Mutating a minibinder against a putative pre-16S rRNA nuclease

The target, a putative pre-16S rRNA nuclease from Chloroflexus aurantiacus: MNDQIILALDVGERRIGVAISDADARIAAPLTTINAHPPERAIAQIVRLVQERGVSRVVVGLPLTMRGERGPQAEVVQRFADTLSSALSCPVEMFDERLTSVAAEQMLRNLGLKPAKIKAQIDQVAASIILQDYLDARRSNPNRSHELPHSSD

The starting binder, 64 residues long: QNYYSEEEAKKYVKKFRKYLEKKGIKWTKKIEEKAYKIMDDLGKPEDPEIAFYVIFVRNFKSLQ

The site on the target combines a strand bearing Ala29, Pro30, Leu31 and Thr32, the adjoining loop residue Ile27, and a helical surface where nonpolar Met107, Leu111 and Val125 lie among charged Lys117 and Asp133. The binder meets it with the end of its second helix, the following loop and its third helix. All structures and binding effects here are computed, and none has been tested by experiment. The starting binder serves as the first running best.

The first design has isoleucine in place of Tyr53 and leucine in place of Asn59, and predicted binding worsens greatly. In the binder's third helix, Tyr53 lies against the target's Met107 and Leu111 and hydrogen-bonds to the Met107 backbone, while Asn59 bonds to target Gln132. Neither new side chain can form such bonds, a possible cause, although the variant cannot be placed reliably on the target.

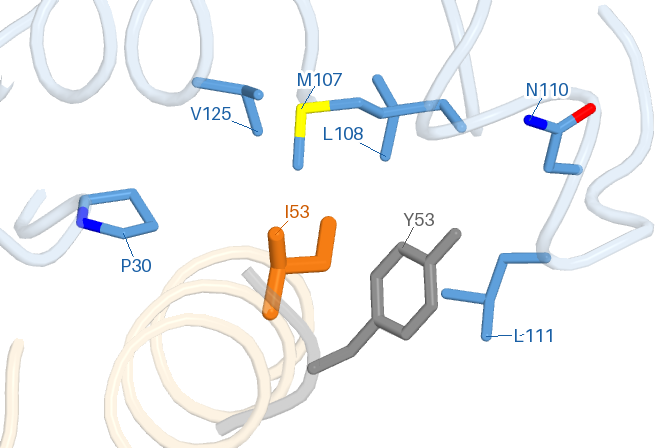
Isoleucine (orange) in place of Tyr53 (gray), overlaid on the earlier pose, with target residues including Met107 and Leu111 in blue. Dashes in these pictures mark polar contacts in a single prediction; the discussion ignores those that don't recur across predictions.

Carrying methionine in place of Leu42, alanine in place of Glu46 and leucine in place of Asp47, the binder forms a far weaker predicted interaction than the running best. Its position becomes uncertain. The original loop hydrogen-bonds to target Thr32 and Gln124 through Glu46 and pairs with target Lys117 through Asp47. Nonpolar side chains would forfeit these links, though the change at 42 may also contribute.

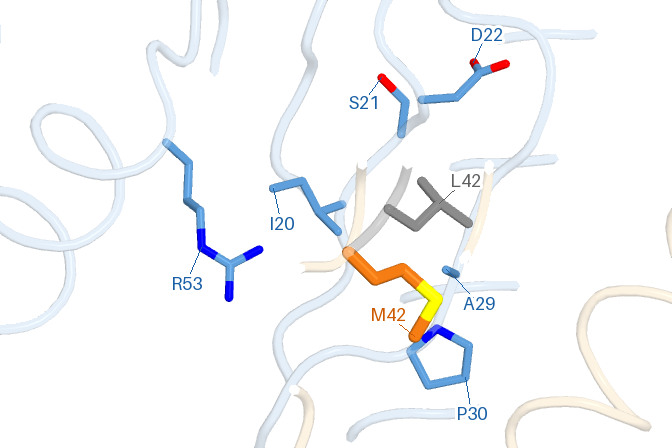
Methionine in place of Leu42, with target Asp22, Ala29 and Arg53.

Modeled affinity following aspartate in place of Tyr19 and arginine in place of Leu42 decreases sharply. No dependable complex emerges. Tyr19, in the binder's first helix, has no consistent target partner, whereas Leu42, in the second, rests on target Ala29. A charge may be poorly accommodated against that small nonpolar residue.

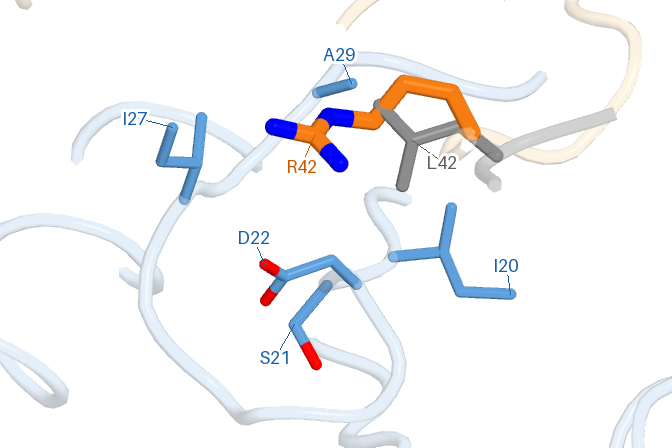
Arginine in place of Leu42, with target Asp22, Ile27 and Ala29.

Placing glutamine at Lys44 and leucine at Asn59 greatly reduces predicted affinity. The binder's Lys44 only grazes the target, so losing the Asn59 hydrogen bond to target Gln132 is a plausible cause. With the new arrangement unresolved and the mutations made together, this remains an inference.

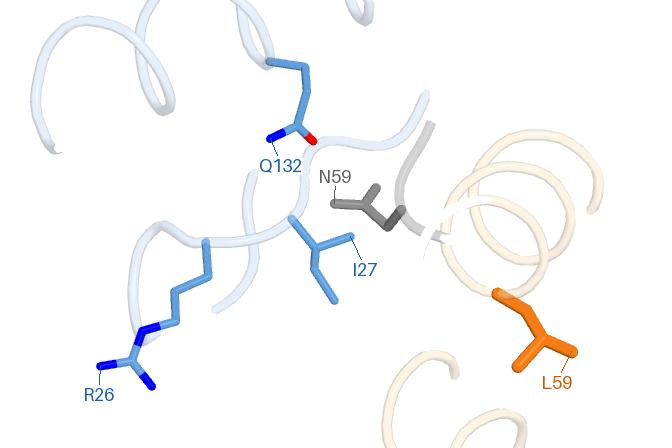
Leucine in place of Asn59, overlaid on the earlier pose, with target Arg26, Ile27 and Gln132.

If we introduce lysine in place of Ile50 and methionine in place of Ile55, we see much looser modeled binding. In the third helix, Ile50 contacts target Leu108, Leu113 and Gln121, and Ile55 covers target Ile27 and Ala29. The variant has no well-defined placement, perhaps because burying a lysine charge among leucines is costly.

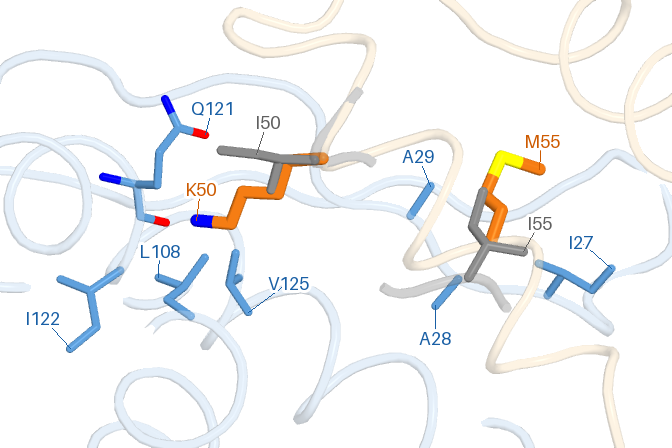
Lysine in place of Ile50 and methionine in place of Ile55, overlaid on the earlier pose, with target Ile27, Ala29, Leu108 and Gln121.

Relative to the running best, glutamine in place of Lys23 and valine in place of Pro45 greatly strengthen the predicted association. Position 23, in the first helix, makes no lasting target contact, and Val45 leans on target Leu31 as proline does. A backbone hydrogen bond to target Arg53 moves from binder Leu42 to Lys44, and binder Asp41 no longer crowds the similarly charged target Asp22. Removing the proline ring may let the loop settle differently. Both mutations are carried forward.

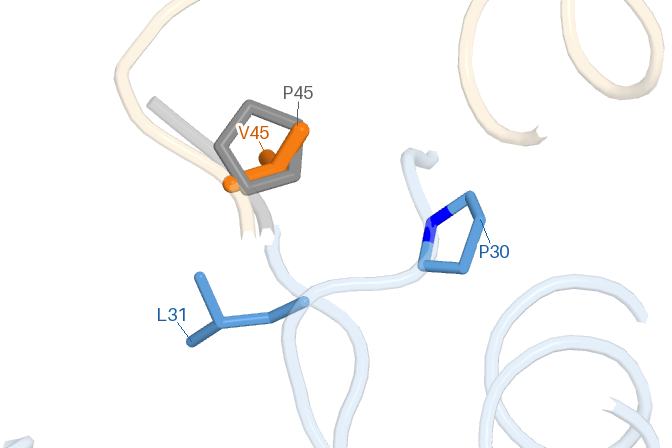
Valine in place of Pro45, with target Pro30 and Leu31.

The next design has phenylalanine in place of both Tyr19 and Val45, and leucine in place of Val54: predicted binding worsens greatly. In the running best, Tyr19 now hydrogen-bonds to the backbone of target Asn110, and Val54 nestles among target Pro30, Met107 and Val125. The missing hydroxyl or the added bulk at 45 and 54 could be responsible, but there is no trustworthy complex to inspect.

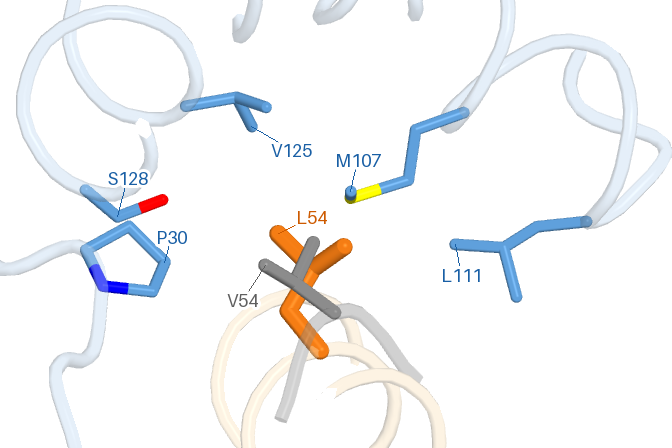
Leucine in place of Val54, with target Pro30, Met107 and Val125.

Carrying glutamine in place of Lys44, leucine in place of Glu46 and isoleucine in place of Val54, the binder forms a much weaker modeled interaction. Its placement is again unclear. Leucine cannot reproduce the glutamate's hydrogen bond to target Gln124, and isoleucine may overfill the space beside target Pro30.

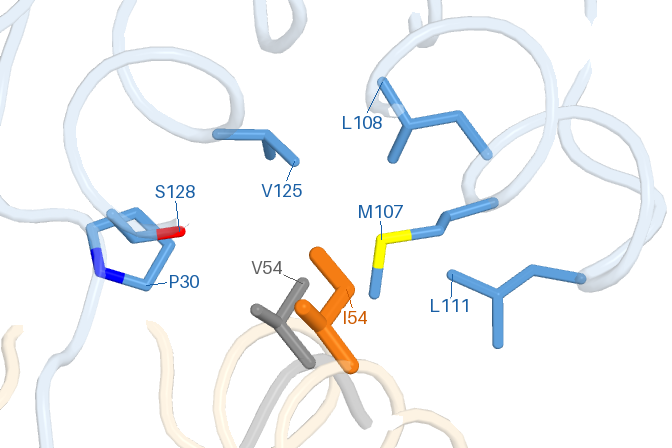
Isoleucine in place of Val54, with target Pro30, Met107 and Val125.

Predicted affinity following leucine in place of both Val57 and Asn59, with isoleucine in place of Arg58, falls steeply. Leu57 gains nonpolar contact with target Met107 and Leu111, but Ile58 loses the arginine's salt bridge to target Asp133, and binder Glu46 loses its bond to target Gln124. A greasier third helix apparently does not repay these polar losses.

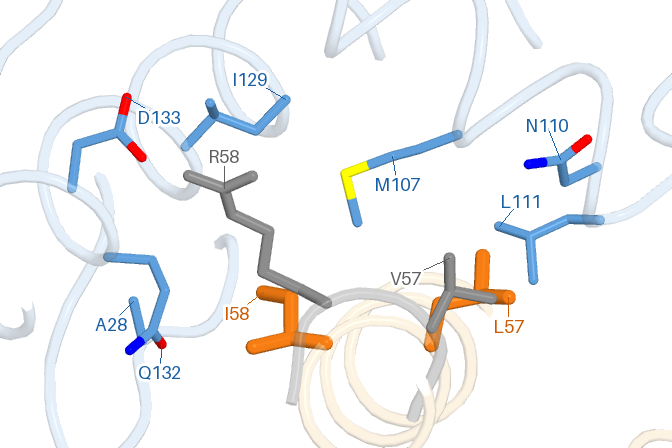
Isoleucine in place of Arg58 and leucine in place of Val57, with target Met107, Leu111 and Asp133.

Isoleucine in place of Leu42, together with alanine in place of Ile55, enhances predicted affinity. Whereas Leu42 only brushes target Ala29 in the running best, Ile42 sits against target Ala29 and Asp22 and makes a backbone hydrogen bond to target Arg53. Ala55 keeps its contact with target Ala29 but gives up target Ile27, which binder Ile38 now reaches. The smaller residue may allow the second helix closer. Both mutations are kept.

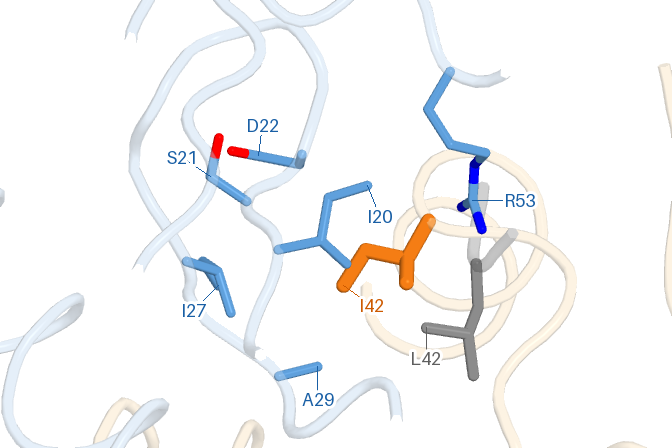
Isoleucine in place of Leu42, with the old binder overlaid on the new pose beside target Asp22, Ala29 and Arg53.

If we introduce phenylalanine in place of Lys44, proline in place of Glu46 and valine in place of Ile50, we see far looser predicted binding. Proline, lacking both an amide hydrogen and a carboxylate, loses the backbone pairing with target Leu31 and the bond to target Gln124. The shorter Val50 retains target Gln121 but no longer reaches Leu111 or Leu113. Either loss could matter.

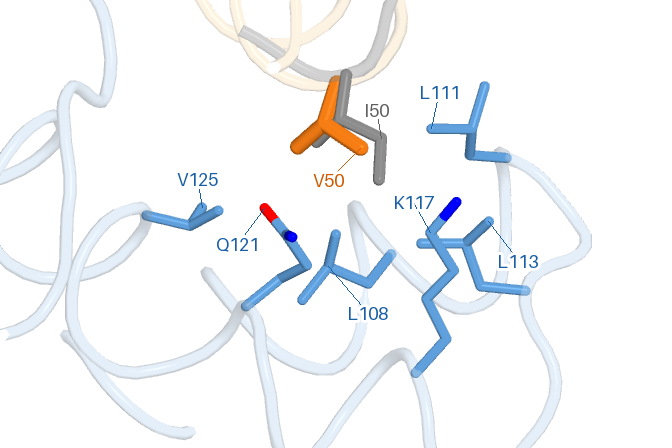
Valine in place of Ile50, with target Leu111, Leu113 and Gln121.

Relative to the running best, isoleucine in place of Tyr53 and leucine in place of Val54 greatly weaken the modeled association. Position 53 still meets target Leu111, while Leu54 exchanges target Pro30 for Leu111. Most contacts survive, so they explain little, though valine may fit better against the target's strand.

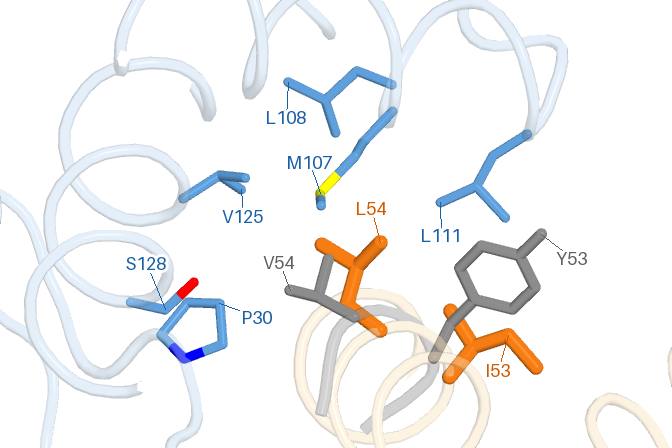
Leucine in place of Val54 and isoleucine in place of Tyr53, with target Pro30, Met107, Leu111 and Val125.

Here the mutations are leucine in place of Ala55 and serine in place of Asn59: predicted binding worsens greatly. Leu55 spreads across target Ile27, Ala28 and Ala29, but the binder's Ile38 and Asp41 lose their packing, as though the second helix were pushed away. The short Ser59 also drops the hydrogen bond to target Gln132.

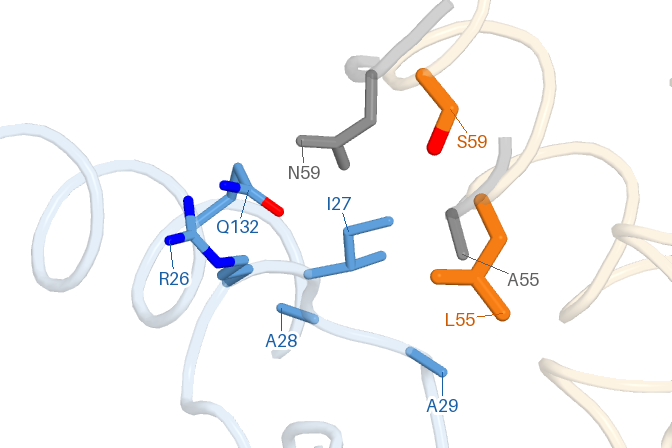
Leucine in place of Ala55 and serine in place of Asn59, with target Ile27, Ala29 and Gln132.

Carrying tyrosine in place of Lys44, leucine in place of Tyr53 and lysine in place of Ser62, the binder forms a predicted interaction that roughly matches the running best. Tyr44 preserves the backbone bond to target Arg53, and Leu53 stays on target Leu111. Lys62, late in the third helix, adds a salt bridge to target Asp136. Gains and losses may cancel, and none of these mutations is retained from this design.

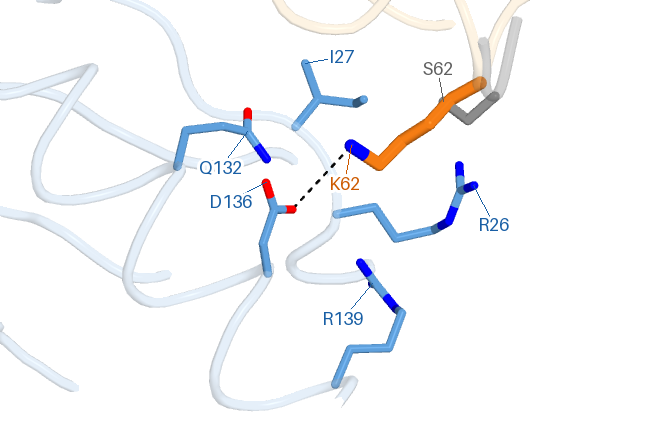
Lysine in place of Ser62, with target Ile27, Gln132 and Asp136.

Computed affinity following glutamine in place of Gly43 and asparagine in place of Glu46 decreases. Asn46 keeps the backbone pairing with target Leu31 and bonds to target Thr32, but not Gln124. Gln43 reaches target Ile20, while neighboring Ile42 loses its hold on target Asp22 and Arg53. The binder's loop may depend on glycine's flexibility or glutamate's reach.

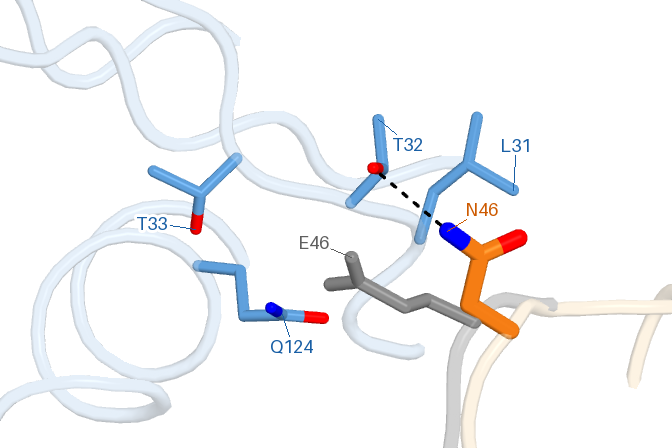
Asparagine in place of Glu46, with target Leu31, Thr32 and Gln124.

Leucine in place of both Tyr53 and Phe56 greatly reduces predicted affinity. Leu53 still contacts target Leu111, and position 56 has no regular target partner before or after, so the contacts do not explain the result. Since Leu53 is tolerated in an earlier combination, Phe56 may support the binder's own fold.

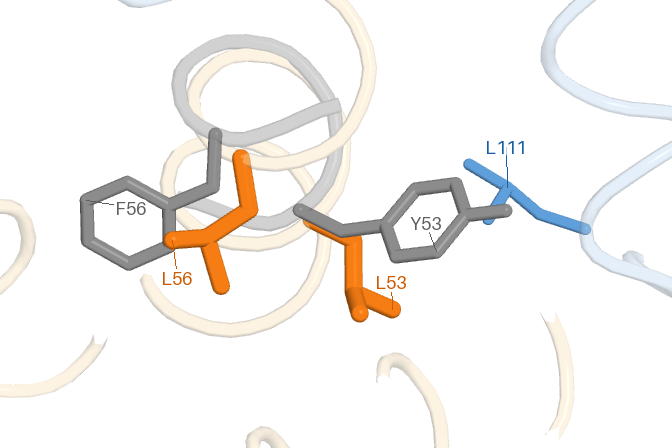
Leucine in place of Tyr53 and Phe56, with target Leu111.

If we introduce lysine in place of Ile25, asparagine in place of Asp40 and tyrosine in place of Lys44, we see tighter predicted binding. Tyr44 keeps the backbone bond to target Arg53 and adds packing against target Leu31, a suitable partner for an aromatic ring. Binder Glu46 shifts its hydrogen bond from target Gln124 to Thr32. Positions 25, in a loop, and 40, in the second helix, make no persistent target contact but could contribute indirectly. All three mutations are kept.

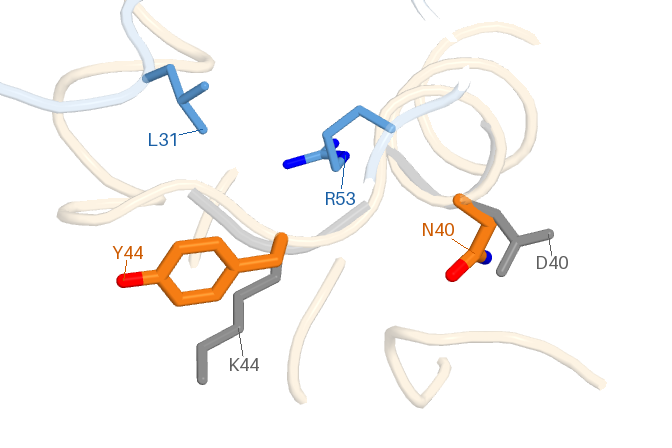
Tyrosine in place of Lys44 and asparagine in place of Asp40, with target Leu31 and Arg53.

This design is the best overall and is predicted to bind far better than the start. It carries Gln23, Lys25, Asn40, Ile42, Tyr44, Val45 and Ala55: QNYYSEEEAKKYVKKFRKYLEKQGKKWTKKIEEKAYKIMNDIGYVEDPEIAFYVAFVRNFKSLQ

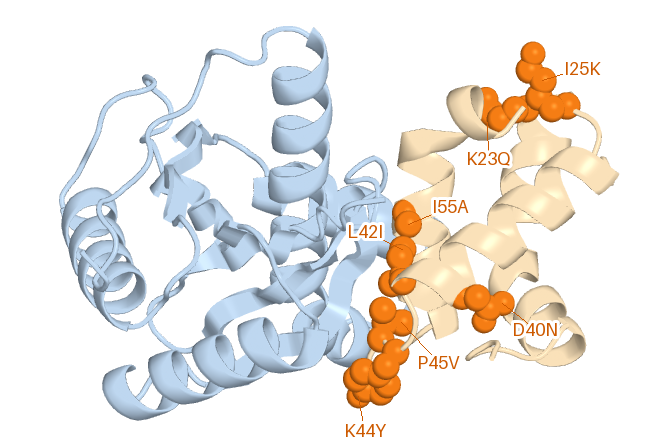
The final complex, with the target pale blue, the binder pale orange and side chains that differ from the start as orange spheres.

The predictions favor a binder whose loop lies along the target's strand, with Tyr44 and Val45 against target Leu31 and Glu46 providing both backbone and side-chain hydrogen bonds. Beside it, they favor branched Ile42 together with small Ala55 over target Ala29. In the third helix, nonpolar Ile50, aromatic Tyr53 and compact Val54 cover the target patch around Met107, Leu111 and Val125. Polar partners complete the interface: the binder's Asp47, Arg58 and Asn59 meet the target's Lys117, Asp133 and Gln132, respectively.

Because every design combines mutations, individual preferences remain inferences. With that caution, the predictions argue against nonpolar residues at binder positions 46, 47, 58 and 59, a charge at 42 or 50, added bulk at 54, and replacing Phe56 merely because it makes no regular contact with the target.